# Antibody variants against an Actinomyces DUF6881 protein

The target was a DUF6881 domain-containing protein from Actinomyces, and the binder was an antibody Fv.

Target sequence: MRYQFVEWLHEFDSEPVAIIQELTDDGWEVRKIEVFPGGSVGLASSRGESGGSALAELSSPDLDAINRSPEFNGVAIGPRLFEALWREASRARPRP

Starting Fv: VH: QVQLQESGPGLVKPSETLSLTCTVSGFSVSGHGLHWVRQAPGKGLEWLGVISPSGFTFYNTPFTSRLTISVDTSKNQFSLKLSSVTAADTAVYYCARFHGRALDHWGQGTLVTVSS VL: EIVLTQSPDFQSVTPKEKVTITCRASQSVGSSLHWYQQKPDQSPKLLIKHASTLHSGIPSRFSGSGSGTDFTLTINSLEAEDAATYYCQQTYIIEQTFGQGTKLEIK

Structure prediction before any mutation:
Amino acid sequence: MRYQFVEWLHEFDSEPVAIIQELTDDGWEVRKIEVFPGGSVGLASSRGESGGSALAELSSPDLDAINRSPEFNGVAIGPRLFEALWREASRARPRP
Amino acid sequence: QVQLQESGPGLVKPSETLSLTCTVSGFSVSGHGLHWVRQAPGKGLEWLGVISPSGFTFYNTPFTSRLTISVDTSKNQFSLKLSSVTAADTAVYYCARFHGRALDHWGQGTLVTVSS
Amino acid sequence: EIVLTQSPDFQSVTPKEKVTITCRASQSVGSSLHWYQQKPDQSPKLLIKHASTLHSGIPSRFSGSGSGTDFTLTINSLEAEDAATYYCQQTYIIEQTFGQGTKLEIK
Repeated sequence: MRYQFVEWLHEFDSEPVAIIQELTDDGWEVRKIEVFPGGSVGLASSRGESGGSALAELSSPDLDAINRSPEFNGVAIGPRLFEALWREASRARPRP
Repeated sequence: QVQLQESGPGLVKPSETLSLTCTVSGFSVSGHGLHWVRQAPGKGLEWLGVISPSGFTFYNTPFTSRLTISVDTSKNQFSLKLSSVTAADTAVYYCARFHGRALDHWGQGTLVTVSS
Repeated sequence: EIVLTQSPDFQSVTPKEKVTITCRASQSVGSSLHWYQQKPDQSPKLLIKHASTLHSGIPSRFSGSGSGTDFTLTINSLEAEDAATYYCQQTYIIEQTFGQGTKLEIK
């Protein structure tokens, strides 16, 4: 399992500003948190989806590929930090 | 142009809270990762933490219980608070902007001495 | 934690010579490694980003190479003004780290 914290720098109100992923070693999403402007969240996993978020149907790029675009800033994170973020996101307001 | 400037007391007593403010110009604090880095006299650079553009804070592990980084968008400033200081916290403190995947602009630094 | 080990710690060098400084990471950081110059009594200055990309305004005598765990900063004709301490930094994981520094002095 790999875990990523990716920030998306943009001015839109309807797109996530942070995308937090649990991935298989070859890049398939297992769980995803999307954080939107204003602090609402979308969640996705094999067990369900909320806030309009869904697991990707394609393998995610690696961090070097993500970071070649100036609008993204991605870093690797550990599984314990991901679980803490997942628990906090599960208690936050879902995006309508 | 892009500038960052640290300000705050140069002398702090042991066990008290070190408090610094970084005032920025030429960019908005809301659009960048904002970092604090320190350097003890004669030593290397030590990363303290960041507040991200999306509002997340991340701290270097030894500081997680003592460090708070915050932003004031209305003043275009961000701040550092380090509680329960000891002589080991004596250092030059830098604020820096994260842009293009690196720390591309740094403040001039401010020396904080922890002494009784 | 990713530890960055620089070599050498200190080097006394002659102007116009080629200087090589290395940075070794305890685990792969991809290309998320950057180099900074710090002159005496000054703040650090970004030199190289993404292992090999020269930052705007930096003289072309500076270059960077490497990926993964082994990285090199090269100065191809040292000038007196290059007397400074040089740091590598990784931004691959959220907890960022710097190398211990390499001090260059001019003979």

The site on the target spanned strand residues such as F5, E7 and F72 to A76, helix residues L63, D64, N67, L81 and L85, and loop residues including L9, E11, S69 and I77. Numbering is sequential along each chain and follows no antibody scheme. None of these antibodies was made or assayed; all structures and binding effects are predictions.

## CDR-H2 and the light-chain loops

Heavy-chain F58Y added a hydroxyl to a CDR-H2 ring that lay against target F5 and L81. The mutation was predicted to be harmful. The tyrosine kept L81 but lost F5, perhaps because the ring shifted to accommodate a polar group in this hydrophobic patch.

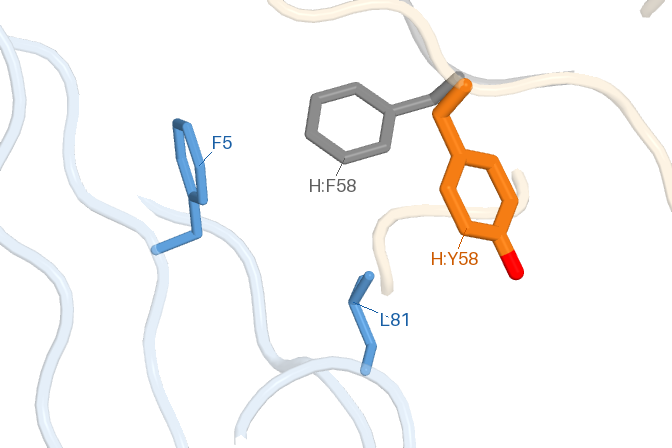
Heavy-chain F58Y, with the old side chain in gray, the new one in orange, and target F5 and L81 in blue. Dashes in these pictures mark polar contacts in a single prediction; the text follows the consensus of the predictions, so the two can differ.

Light-chain S32G removed a CDR-L1 side chain that only grazed target D64. It was predicted to be neutral, and the parent was kept. Glycine made the same marginal contact, suggesting that the hydroxyl contributed little.

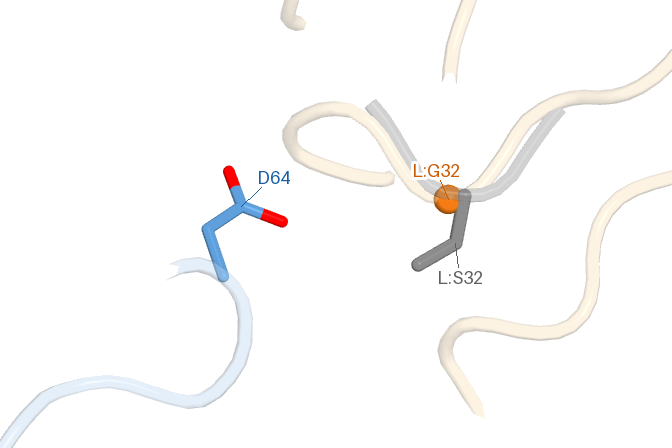
Light-chain S32G beside target D64.

Heavy-chain F58T put a small, branched residue in place of the ring on target F5 and L81. This variant was far less likely to bind, by the model, and could not be placed reliably on the target. Threonine was probably too short and polar to cover the patch.

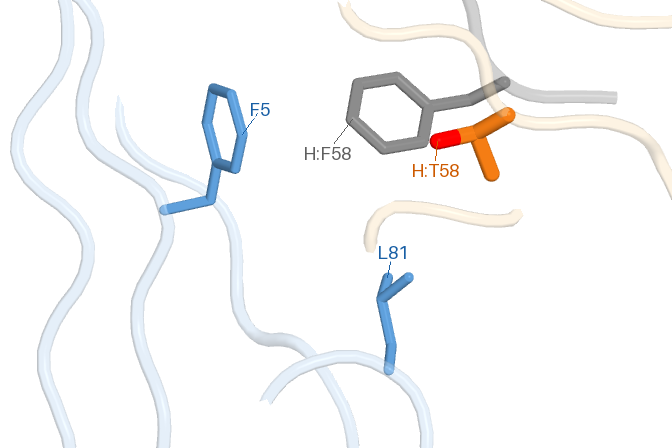
Heavy-chain F58T with target F5 and L81.

The nearby heavy-chain mutation F56L replaced the ring resting on target F5 and L85. It was expected to reduce affinity sharply. No dependable binding geometry emerged, which suggested that hydrophobicity alone could not substitute for a broad aromatic face.

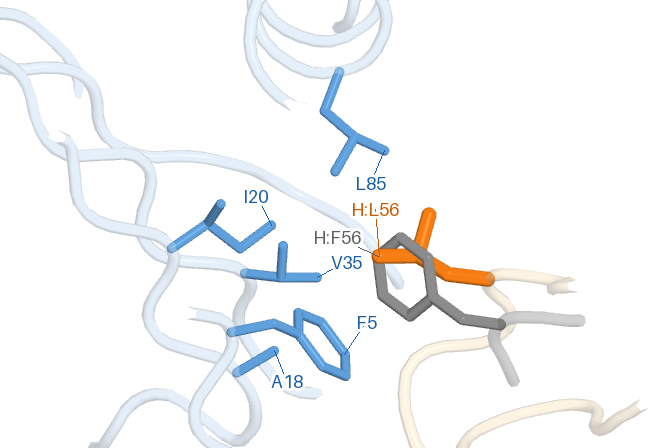
Heavy-chain F56L among target F5, A18, I20, V35 and L85.

Heavy-chain S52R exchanged a serine hydrogen-bonded to target E7 for a long, positive side chain. The change was predicted to be strongly deleterious. Yet the arginine lay against E7, formed a salt bridge with it and hydrogen-bonded to the backbone of target N73. These contacts did not explain the loss, though crowding was a possible cause.

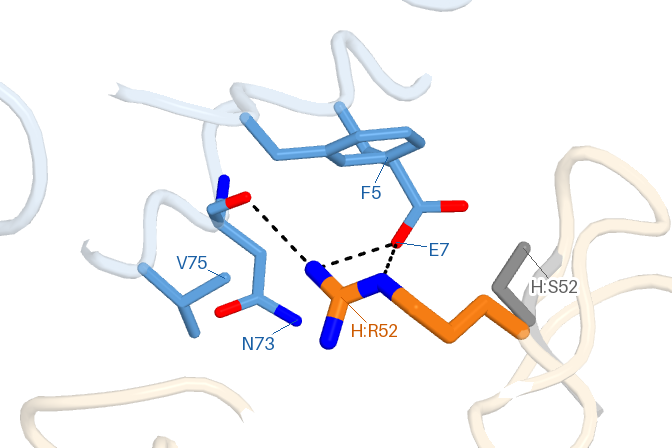
Heavy-chain S52R with target F5, E7, N73 and V75.

In CDR-L3, light-chain Y92D replaced a tyrosine that covered target L63 and A76 and shared a backbone hydrogen bond with A76. By the model, binding became much less likely, and the complex had no trustworthy arrangement. A short, charged side chain presumably suited this nonpolar surface poorly.

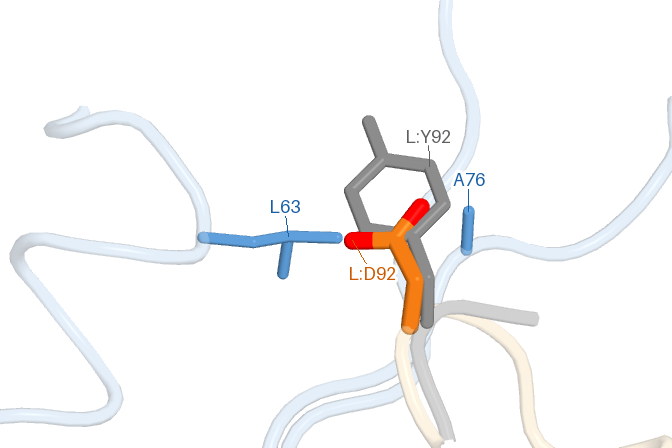
Light-chain Y92D, laid onto the parent's pose, with target L63 and A76.

Heavy-chain S54T added a methyl group to a serine that touched target V17 and made backbone and side-chain hydrogen bonds with target E7. Reduced affinity was expected. Threonine stayed against V17 but lost the bonds to E7, and its branch next to the backbone may have fitted the loop badly.

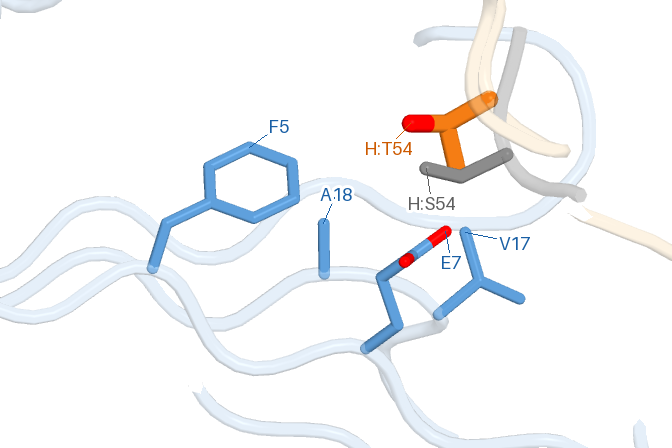
Heavy-chain S54T near target F5, E7, V17 and A18.

Heavy-chain F56V shrank the side chain that met target F5 and L85. It was predicted to be very harmful, and the antibody's placement became uncertain. As with leucine, a smaller aliphatic group apparently could not fill the space of the ring.

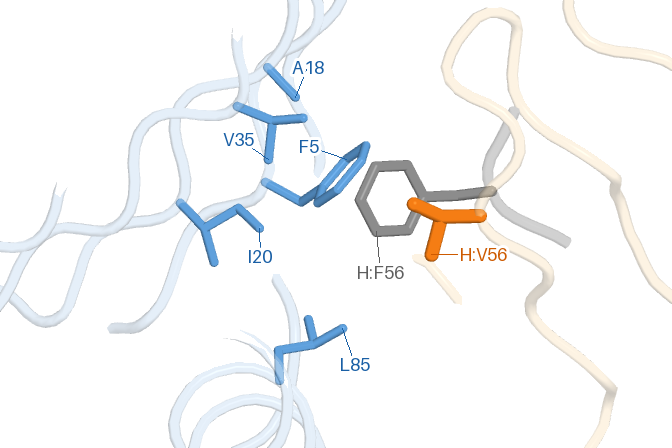
Heavy-chain F56V among target F5, A18, I20, V35 and L85.

Heavy-chain S54Y introduced a large aromatic residue where serine had engaged target E7 and V17. This was predicted to be harmless but no gain, so the parent stood. Like threonine, tyrosine kept V17 and gave up the bonds to E7, so their loss alone could not account for the threonine result. The ring may have compensated with its larger surface.

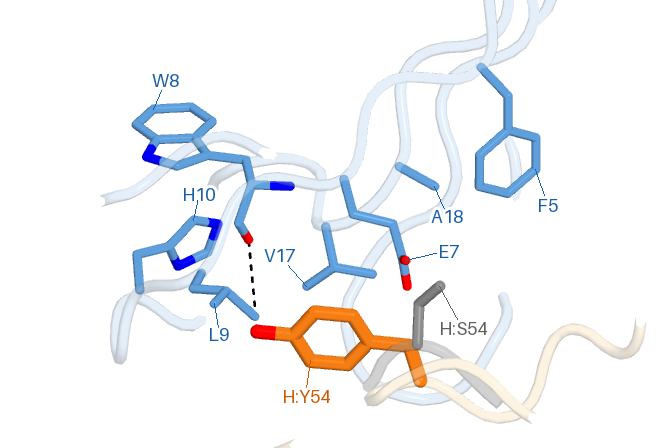
Heavy-chain S54Y with target residues including E7, L9, H10 and V17.

Heavy-chain G31N + S54G altered both a CDR-H1 glycine that brushed target L9 and the serine contacting target E7 and V17. The pair was expected to reduce affinity greatly, and gave no reliable bound structure. Removing one glycine and adding another may have disturbed the loop shapes, but neither mutation was examined alone.

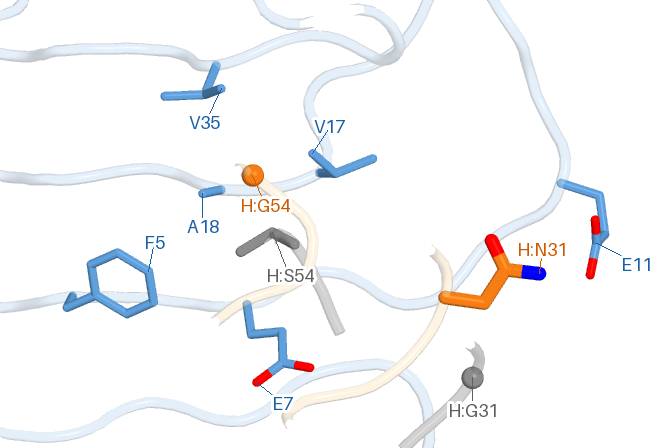
Heavy-chain G31N + S54G with target residues including F5, E7, E11 and V17.

## CDR-H3 and CDR-L3

Heavy-chain R101A truncated a CDR-H3 arginine that leaned on target N67. The variant was about as likely to bind as the parent, by the model, and was not retained. Alanine made no lasting target contact, so the arginine seemed to offer little net benefit.

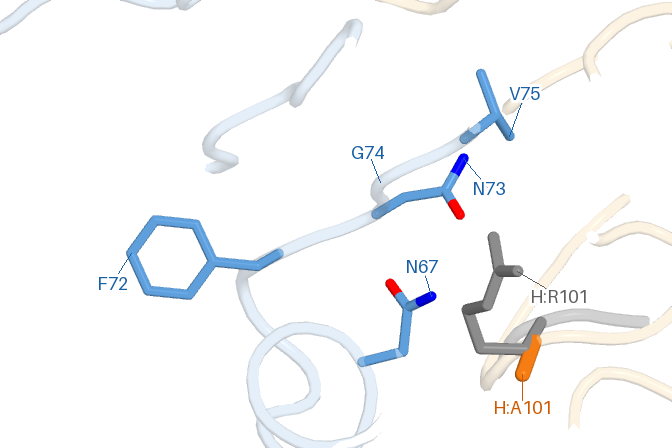
Heavy-chain R101A with target N67 and F72 to V75.

Light-chain I93A trimmed a CDR-L3 residue in only faint contact with target V75 and A76. It was predicted to be beneficial, and this variant became the parent. Alanine's contacts were just as faint and did not explain the gain. Less bulk may have helped its light-chain neighbors Y92 and I94 settle against the target strand.

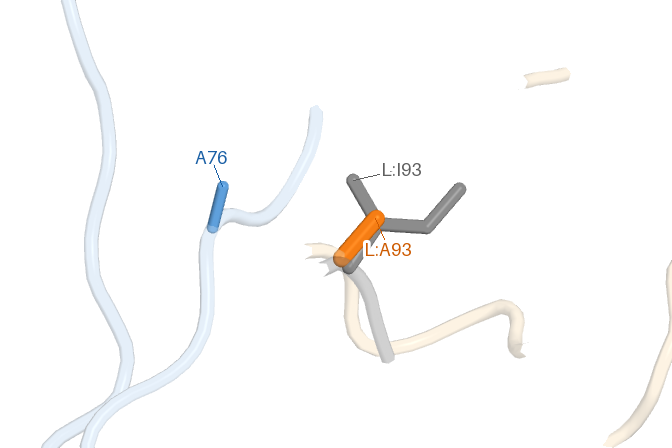
Light-chain I93A beside target A76.

Heavy-chain R101K kept the charge of an arginine that, in this parent, touched target N67 and hydrogen-bonded to the backbones of N67 and F72. The mutation was expected to enhance affinity and was carried forward. Lysine preserved those contacts and added hydrogen bonds to target N73 and the backbone of S69. Its compact ammonium group probably fitted among the backbone carbonyls better than arginine's flat guanidinium.

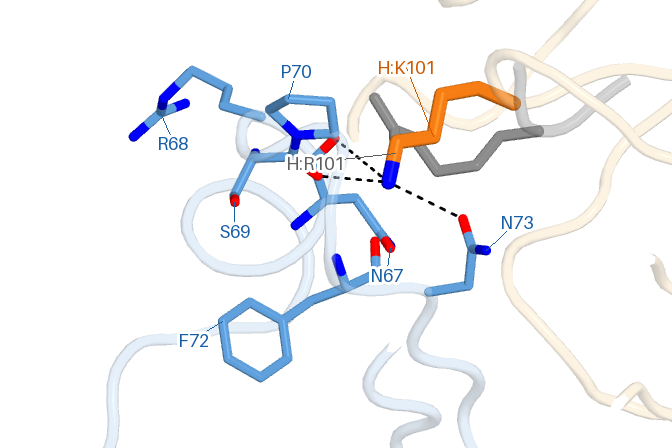
Heavy-chain R101K with target residues including N67, S69, F72 and N73.

## CDR-L1, CDR-H2 and the end of CDR-L3

Light-chain G30R placed a positive side chain where glycine had skimmed target D64. The effect was predicted to be neutral, and glycine stayed. Arginine rested against D64 without forming a salt bridge, so the opposite charges apparently brought little.

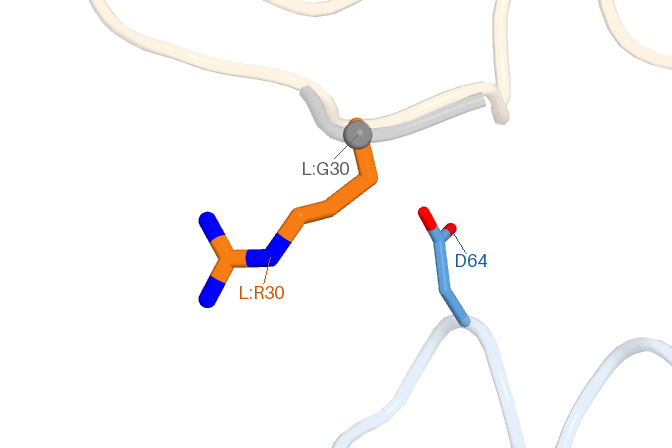
Light-chain G30R beside target D64.

Heavy-chain P53R + light-chain Q96N replaced a CDR-H2 proline lying against target E7 and L9, and a CDR-L3 glutamine with no persistent target contact. Together they were predicted to be helpful, and both entered the parent. The arginine kept L9 and gained a backbone hydrogen bond with E7 and a salt bridge to target E11. The asparagine made no stable target contact, and heavy-chain K101 lost its packing against target N67. The salt bridge was a plausible reason, but this comparison could not separate the mutations.

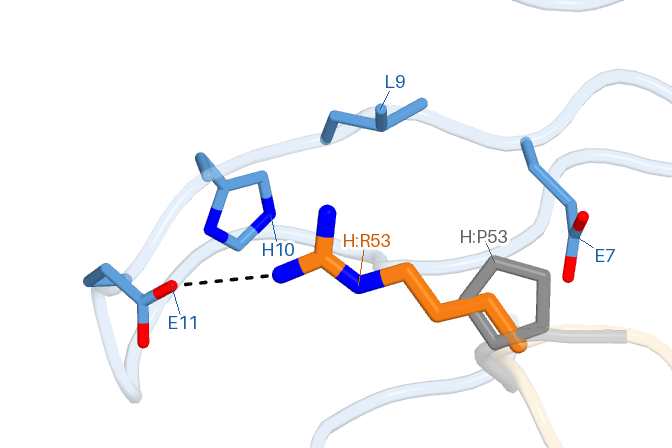
Heavy-chain P53R with target E7, L9, H10 and E11.

Light-chain G30L gave a hydrophobic side chain to the position at the edge of target D64. Affinity was expected to stay about the same, and the parent was unchanged. Leucine lay against target L63 and D64, light-chain S31 gained a hydrogen bond to D64, and heavy-chain K101 again packed against target N67. The added contacts seemingly had little net value.

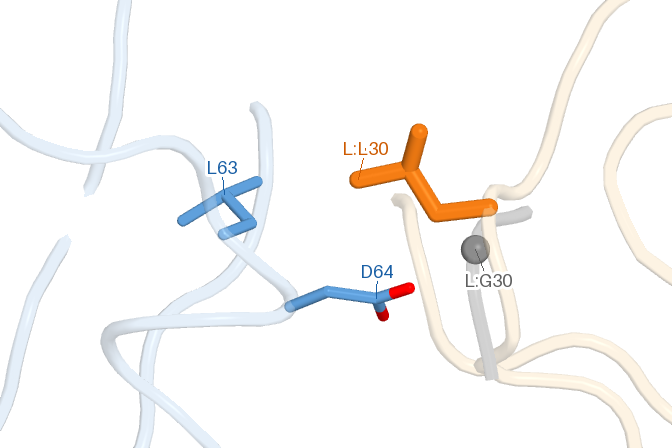
Light-chain G30L with target L63 and D64.

Heavy-chain R53P restored proline in place of the arginine engaging target E7, L9 and E11, while light-chain N96 remained. The reversion was predicted to be neutral, so the parent kept arginine. Proline sat against E7 and L9 without the salt bridge, and heavy-chain K101 regained its packing on target N67. The salt bridge therefore looked dispensable, and light-chain Q96N may have contributed to the earlier gain indirectly, perhaps through loop shape.

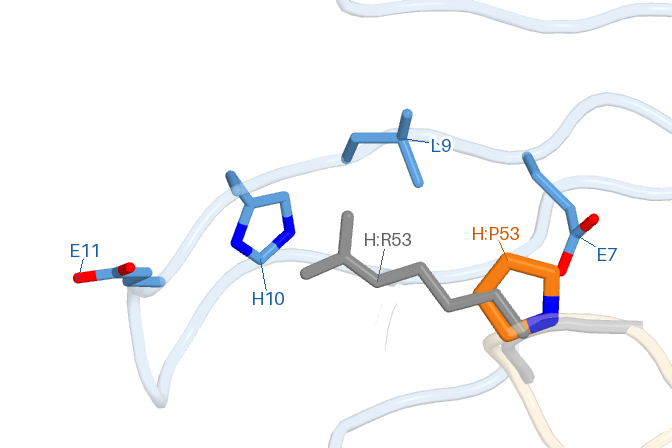
Heavy-chain R53P with target E7, L9, H10 and E11.

## The interface as a whole

The best design carried heavy-chain P53R + R101K and light-chain I93A + Q96N. By the model, it was far more likely to bind than the start, and its interface was predicted with confidence.

Final Fv: VH: QVQLQESGPGLVKPSETLSLTCTVSGFSVSGHGLHWVRQAPGKGLEWLGVISRSGFTFYNTPFTSRLTISVDTSKNQFSLKLSSVTAADTAVYYCARFHGKALDHWGQGTLVTVSS VL: EIVLTQSPDFQSVTPKEKVTITCRASQSVGSSLHWYQQKPDQSPKLLIKHASTLHSGIPSRFSGSGSGTDFTLTINSLEAEDAATYYCQQTYAIENTFGQGTKLEIK

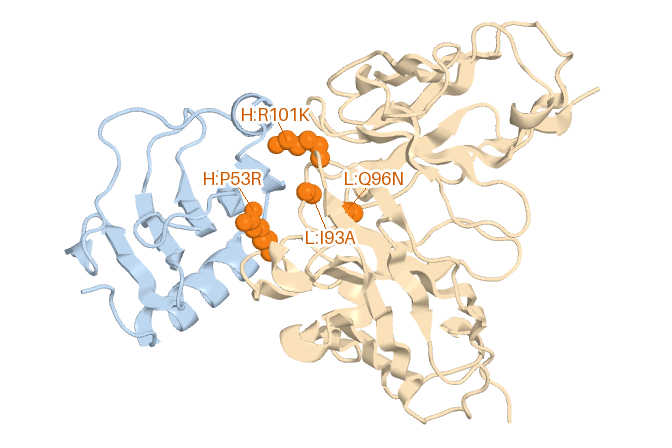
The final complex, with the target in pale blue, the antibody in pale orange, and side chains that differ from the start as orange spheres.

The predictions favored aromatic cover for the target's hydrophobic patches: phenylalanine at heavy-chain 56 and 58 over target F5, V35, L81 and L85, and tyrosine at light-chain 92 over target L63 and A76. Light-chain Y92 and I94 also paired with the backbone of target A76, and alanine was preferred to isoleucine between them. Among polar contacts, the model favored a small serine at heavy-chain 52 for target E7, and lysine at heavy-chain 101 for the target backbone at N67, S69 and F72.

Heavy-chain 53 accepted arginine or proline alongside light-chain N96, heavy-chain 54 accepted serine or tyrosine, and the mutations at light-chain 30 and 32 mattered little. In the heavy chain, the predictions argued against smaller aliphatic residues at 56, tyrosine or threonine at 58, arginine at 52, threonine at 54, and G31N + S54G. In the light chain, they argued against trading the ring at 92 for an acid.